Client: Which surface of the target does this nanobody cover?

Consultant: A mostly helical face of a DUF4332 domain-containing protein from Cyanobacteriota, with some adjoining loop residues. All the structures and binding outcomes here come from computation, not measurement.

Client: Here are the sequences, numbered sequentially rather than by an antibody scheme.

Target: MQGKSWPINKLPRLDETTRSRLESLGIQTTEDLLKKGQTAAGKSAIAHHLQQKPQQINKWLIMADLARVESVGCDYCGLLLHGGIASIEQLSQMHPQKLHRQILKLQVSLFKRKDYCPPVETVQKWIQEAKQLIINN

Starting nanobody: EVQLVESGGGQVETGGSLRLSCQASGSTSNIIAMAWFRQRPGKEREFVATIIPDLGTITYGSSVKGRFTISRDNAKSTVYLQMNSLKPEDTAVYYCYARRGVTASWGQGTQVTVSS

Here is the predicted structure of the unmutated complex.
Amino acid sequence: MQGKSWPINKLPRLDETTRSRLESLGIQTTEDLLKKGQTAAGKSAIAHHLQQKPQQINKWLIMADLARVESVGCDYCGLLLHGGIASIEQLSQMHPQKLHRQILKLQVSLFKRKDYCPPVETVQKWIQEAKQLIINN
Amino acid sequence: EVQLVESGGGQVETGGSLRLSCQASGSTSNIIAMAWFRQRPGKEREFVATIIPDLGTITYGSSVKGRFTISRDNAKSTVYLQMNSLKPEDTAVYYCYARRGVTASWGQGTQVTVSS
């Protein structure tokens, strides 16, 4: 599996109890989560073990996939998910200035008008890195 | 394993409409998002529309926003693309896409040809 792997506790809204339970399943990284969540059985086992709805597992799987893009990482994967970005394939085909504008609106909506929106150059880097990860498959 | 089969392609005049369907079969319970992509002649495959069922979120490519609508059948693992106000630049092979963990599944594609 190509792309960046992160300690599982870096994923948004993943508390210490959830991390500990994931570790008992052998899931210590975002890569481990993606591998286990590849199958319906694996995803069900995660949901059952965590006592979480399948919907929450799906959110973490999308975020773990997006975080494979290094400049997105765990810092921006949640923002992209809430912006409707579901895959690195989709990210790689977004228009940088339009995505940047979308993220600005989302930052205002979620976090009340803060100046933490990344510059358009960072968004362009996300898209370029996503294209590299797709690598002529 | 998930198999995706597109249908509904064909030839249509500028300004016309088509509706594409994508039927998913197999282990569909591990699909976390579905989408349409297209490949225009001589171009790379490009994003058209996506739906994330768990979030209810729909996103469109800028060239199709306002003209195309993605939707999903509640009772079936089927996704649709309603294409209105078609233009010659919409001529492409349209591909259904499903995301499962890190794995992408693609359909075989269906040809859409928009004549002047």

Each round makes a substitution in the working design, the best nanobody so far. What happens with I52W in CDR2, where the isoleucine rests on target Gly84 and Ala86?

Consultant: It is predicted to impair binding severely. No reliable bound arrangement emerges, probably because the rigid indole cannot fit against that loop.

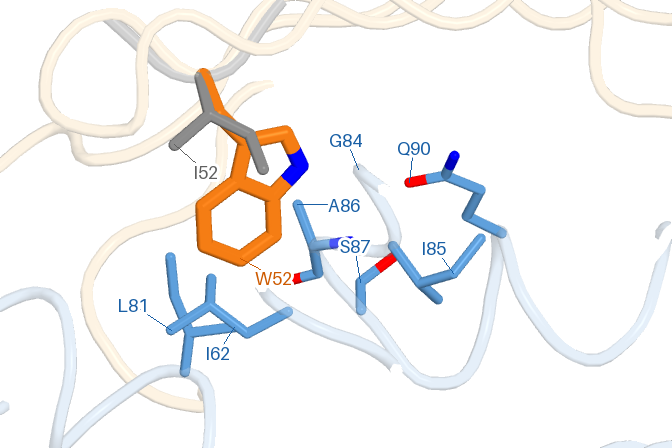
I52W laid onto the earlier design's pose near target Gly84 and Ala86, with the old side chain gray, the new one orange and target residues blue. These views use one predicted model apiece and draw its polar contacts as dashes; the discussion ignores those that don't recur across predictions.

Client: And P53I, next door? The proline makes no lasting contact with the target.

Consultant: Predicted binding is essentially unchanged, so the proline stays. Isoleucine finds no steady partner here either.

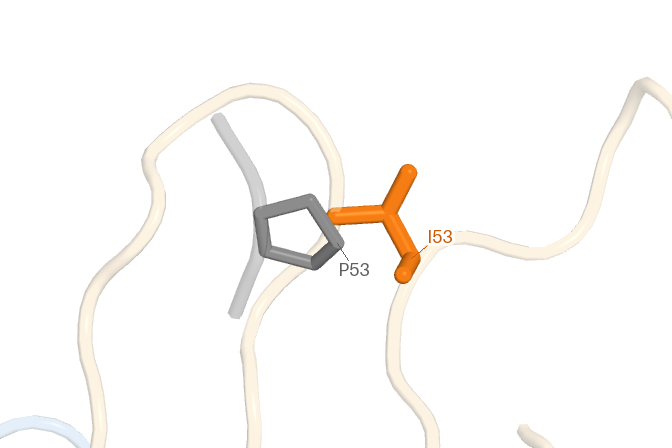
P53I, with no target residue near enough to draw.

Client: In CDR1, the backbone of Ser29 hydrogen-bonds to target Lys43. What does S29D do?

Consultant: It makes no real difference to predicted binding. The aspartate only grazes target Ala40 and Lys43, forming no salt bridge, and the backbone bond goes.

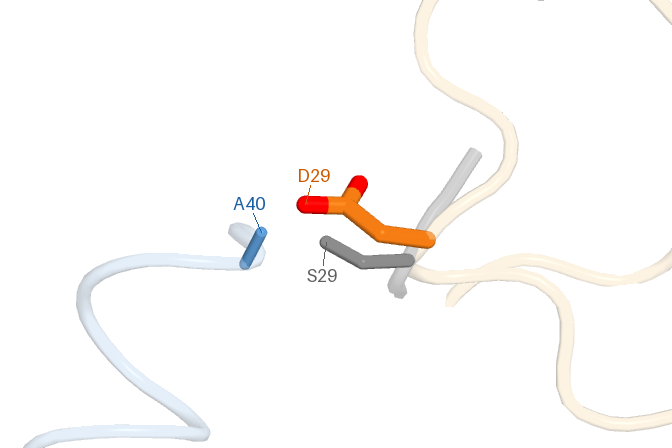
S29D beside target Ala40.

Client: Asp54 in CDR2 touches target Gln55 and hydrogen-bonds to Asn58. How does D54T fare?

Consultant: That is predicted to impair binding. Threonine still touches both but loses the hydrogen bond, and binder Tyr97 loses its bond to target Ser87. The carboxylate seems better suited to the Asn58 amide.

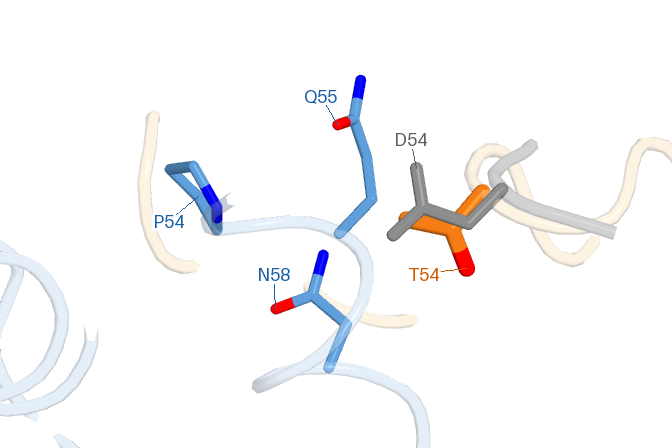
D54T with target Pro54, Gln55 and Asn58.

Client: What about G101K in CDR3? The glycine just brushes target Leu34, Gly37 and Gln38.

Consultant: Expect binding to be greatly impaired, with no dependable placement of the nanobody. There may be no room for a long side chain, or the loop may need glycine's flexibility.

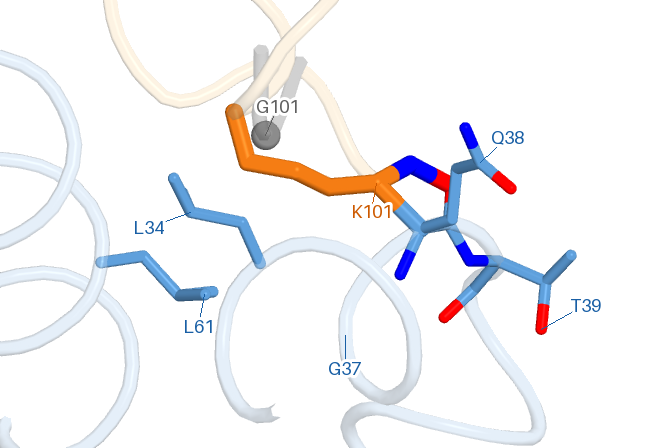
G101K among target Leu34, Gly37, Gln38, Thr39 and Leu61.

Client: Asn30 in CDR1 lies against target Thr39 and Ala40 and hydrogen-bonds to the Gln38 backbone. And N30S?

Consultant: It is predicted to improve binding and joins the working design. Serine gives up the hydrogen bond but keeps the packing, while binder Ile32 reaches target Leu61 and binder Val102 reaches Leu34. A smaller residue may let the loop settle closer.

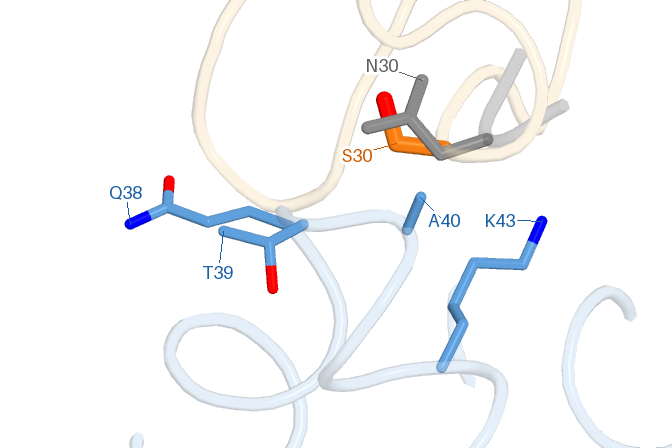
N30S with target Gln38, Thr39, Ala40 and Lys43.

Client: Does T50L matter? This CDR2 threonine leans on target Gln90.

Consultant: The prediction hardly moves, so threonine remains. Leucine adds contact with target Ala86, but binder Tyr97 stops packing against target Ser87, which may offset it.

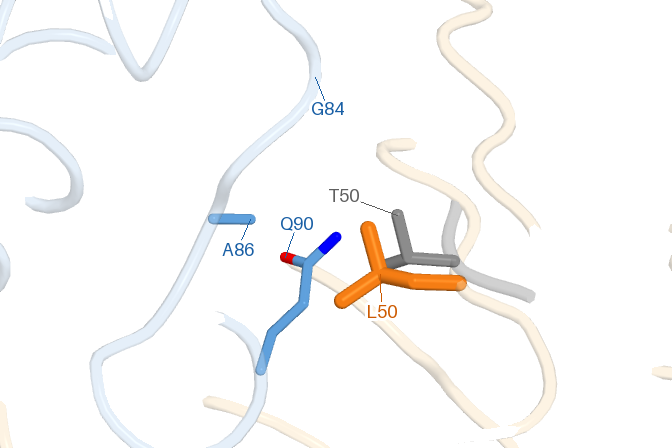
T50L near target Gly84, Ala86 and Gln90.

Client: Val102 in CDR3 sits against target Met1 and Leu34. What comes of V102I?

Consultant: Binding is predicted to improve, and the substitution is carried forward. Isoleucine keeps those contacts and gains a backbone-to-backbone hydrogen bond with Leu34. Its extra carbon may fill this hydrophobic spot better and align the main chains.

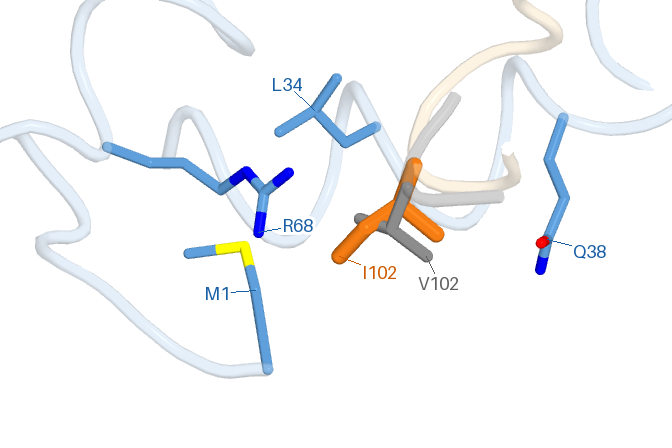
V102I with target Met1, Leu34, Gln38 and Arg68.

Client: Ile32 in CDR1 now nestles among target Lys43, Asn58, Leu61 and Ile62. How about I32Y?

Consultant: The predicted effect is to impair binding. Tyrosine keeps all but Lys43, and new hydrogen bonds from binder Ser30 and Arg100 do not compensate. A flat ring probably fits this helical surface less well than a compact aliphatic group.

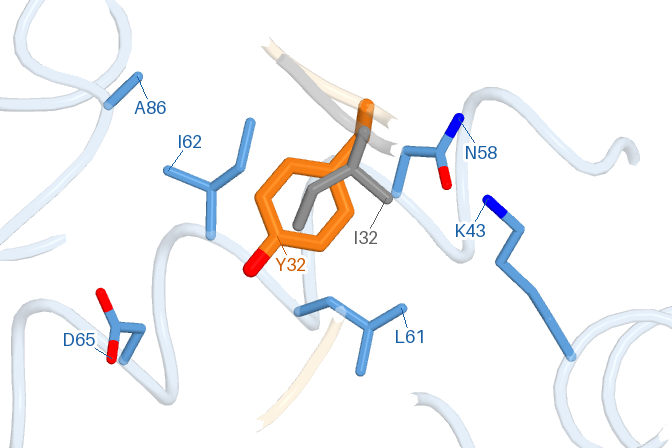
I32Y with target Lys43, Asn58, Leu61 and Ile62.

Client: And R100Q in CDR3, where the arginine only skims target Gln38?

Consultant: Modelled binding stays level, and arginine is retained. Glutamine is just as peripheral, suggesting the charge contributes little.

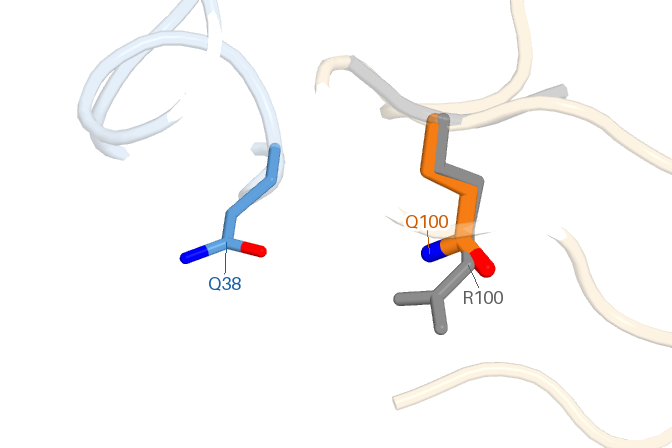
R100Q beside target Gln38.

Client: Thr59 in CDR2 hydrogen-bonds to the backbone of target Gly84. What does T59S change?

Consultant: Little in predicted binding, so it is not adopted. Serine touches Gly84 without the hydrogen bond, which therefore looks dispensable.

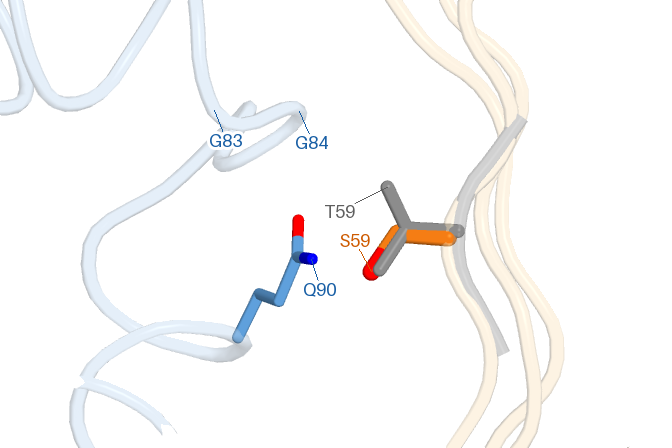
T59S near target Gly83, Gly84 and Gln90.

Client: Back at Ser29, with its backbone bond to target Lys43, what about S29F?

Consultant: Binding is predicted to be much the same, and serine stays. Phenylalanine keeps the bond and spreads over target Ala40, Lys43, Ser44 and Pro54, while binder Ile32 loses Lys43. More contact does not necessarily help.

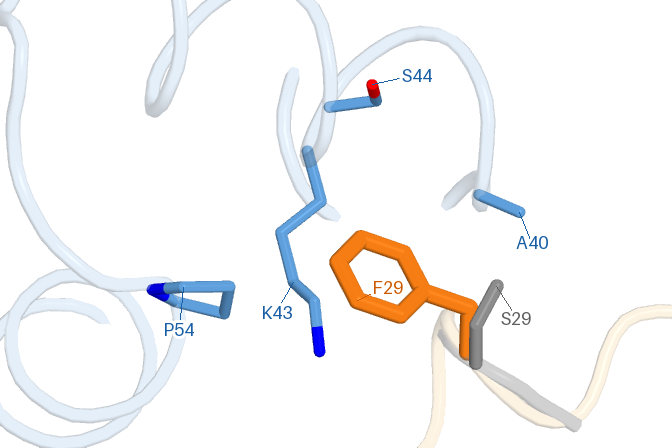
S29F with target Ala40, Lys43, Ser44 and Pro54.

Client: Binder Ser30 rests on target Thr39 and Ala40. How does S30I do?

Consultant: It is predicted to impair binding sharply. Isoleucine touches the same residues, though binder Ile32 loses target Lys43. The contacts explain little, but a bulkier, nonpolar side chain may crowd this spot.

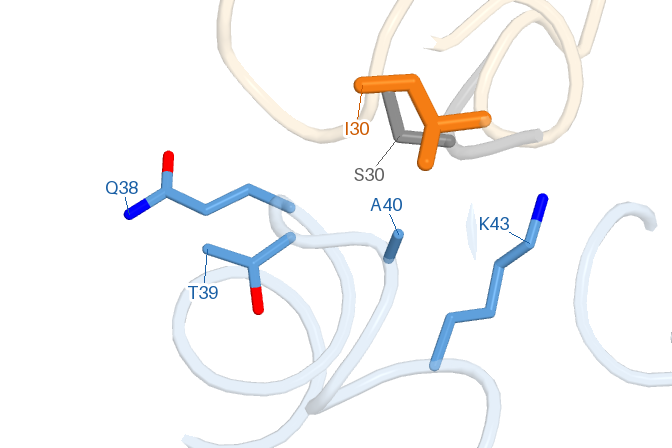
S30I with target Gln38, Thr39, Ala40 and Lys43.

Client: Tyr97, at the base of CDR3, packs against and hydrogen-bonds to target Ser87 and Glu89. And Y97T?

Consultant: Here the prediction is impaired binding. Threonine, apparently too short, holds no steady contact. The salt bridge from binder Arg99 to target Glu89 also goes, as does the bond from binder Ser62 to target Lys98, so tyrosine may steady this whole side.

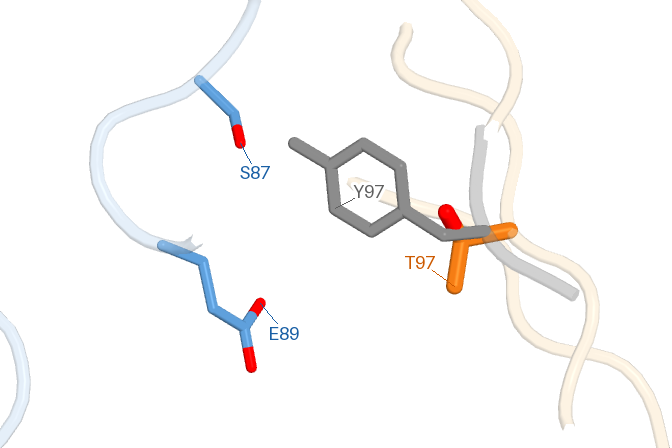
Y97T opposite target Ser87 and Glu89.

Client: What does S30L do at the serine facing target Thr39 and Ala40?

Consultant: By a wide margin, it is predicted to impair binding. Leucine also reaches target Lys43, but binder Ile32 loses Lys43 and Leu61, and binder Thr103 loses its bond to target Gln38. Since serine also outdoes asparagine and isoleucine, space here seems tight.

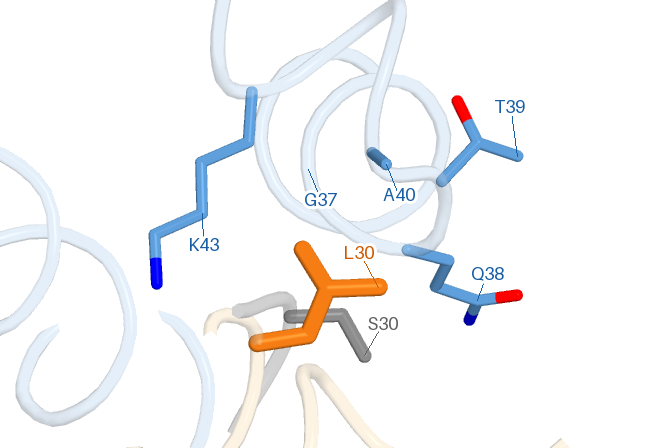
S30L with target Gln38, Thr39, Ala40 and Lys43.

Client: And I32F, replacing the isoleucine against target Lys43, Asn58, Leu61 and Ile62?

Consultant: Predicted binding is heavily impaired. The ring trades Lys43 for target Asp65, and binder Ser30 slips off target Ala40. Both aromatics seem too bulky, though the contacts leave unclear why phenylalanine fares worse than tyrosine.

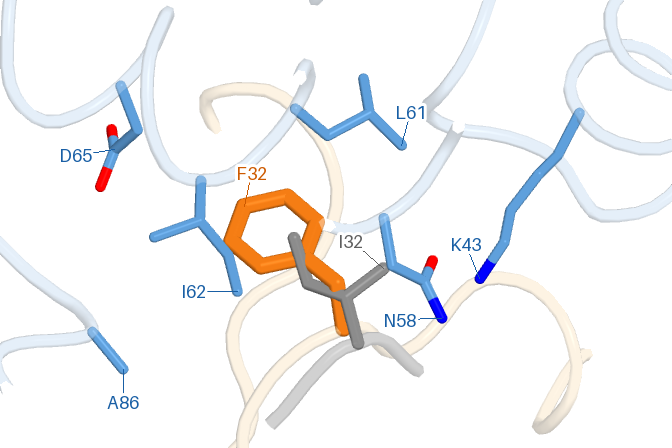
I32F with target Asn58, Leu61, Ile62 and Asp65.

Client: What about I52M, at the isoleucine on target Gly84 and Ala86?

Consultant: No appreciable change in binding is predicted, so isoleucine is kept. Methionine extends to target Ile62 and Leu81, while binder Leu55 loses Leu81. A flexible chain can presumably adapt where tryptophan cannot.

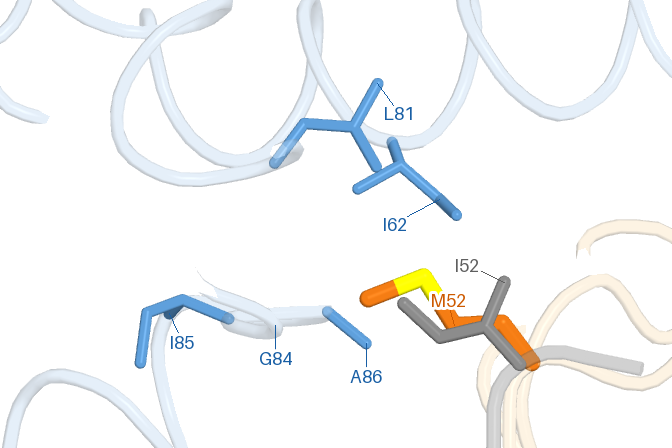
I52M with target Ile62, Leu81, Gly84 and Ala86.

Client: Binder Pro53 still has no steady partner. What does P53I do in the current working design?

Consultant: This time it is predicted to improve binding, and it is kept. The Ile53 backbone hydrogen-bonds to target Asn58, binder Leu55 shifts from target Leu81 to Gln55, and binder Arg100 bonds to the Gln38 backbone. Removing proline frees the main chain and restores its amide hydrogen, which may help. The same substitution was neutral before N30S and V102I, so its value appears to depend on context.

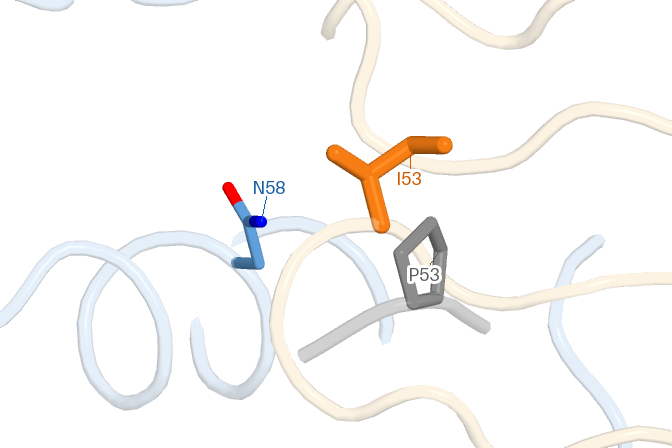
P53I beside target Asn58.

Client: Which design comes out best overall?

Consultant: The one combining N30S, V102I and P53I, with a confidently modelled interface and greatly improved predicted binding over the start.

Final nanobody: EVQLVESGGGQVETGGSLRLSCQASGSTSSIIAMAWFRQRPGKEREFVATIIIDLGTITYGSSVKGRFTISRDNAKSTVYLQMNSLKPEDTAVYYCYARRGITASWGQGTQVTVSS

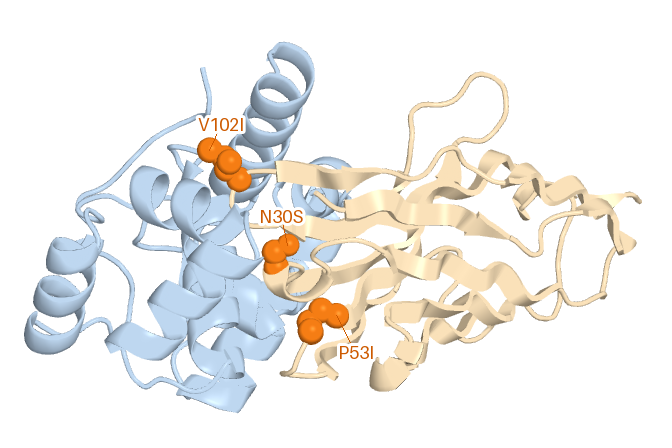
The final complex, with the target pale blue, the binder pale orange and side chains that differ from the start as orange spheres.

Client: So what does this target want from a binder?

Consultant: The predictions favor compact aliphatic side chains on its hydrophobic patches: binder Ile32 against target Leu61 and Ile62, Ile102 against Leu34, and isoleucine or methionine at binder position 52 by target Ala86. Where space looks tight, they favor small residues, namely binder Ser30 against target Thr39 and Ala40, and Gly101 in CDR3.

For polar contacts, they favor binder Asp54 and the Ile53 backbone at target Asn58, and binder Tyr97 at target Ser87 and Glu89. Binder Arg99 forms salt bridges with target Asp65 and Glu89, though no round tests it. Binder positions 29, 50, 59 and 100 tolerate the substitutions tried without gain. The predictions argue against aromatics at binder position 32, tryptophan at 52, bulky hydrophobes at 30, lysine at 101, and threonine in place of Asp54 or Tyr97.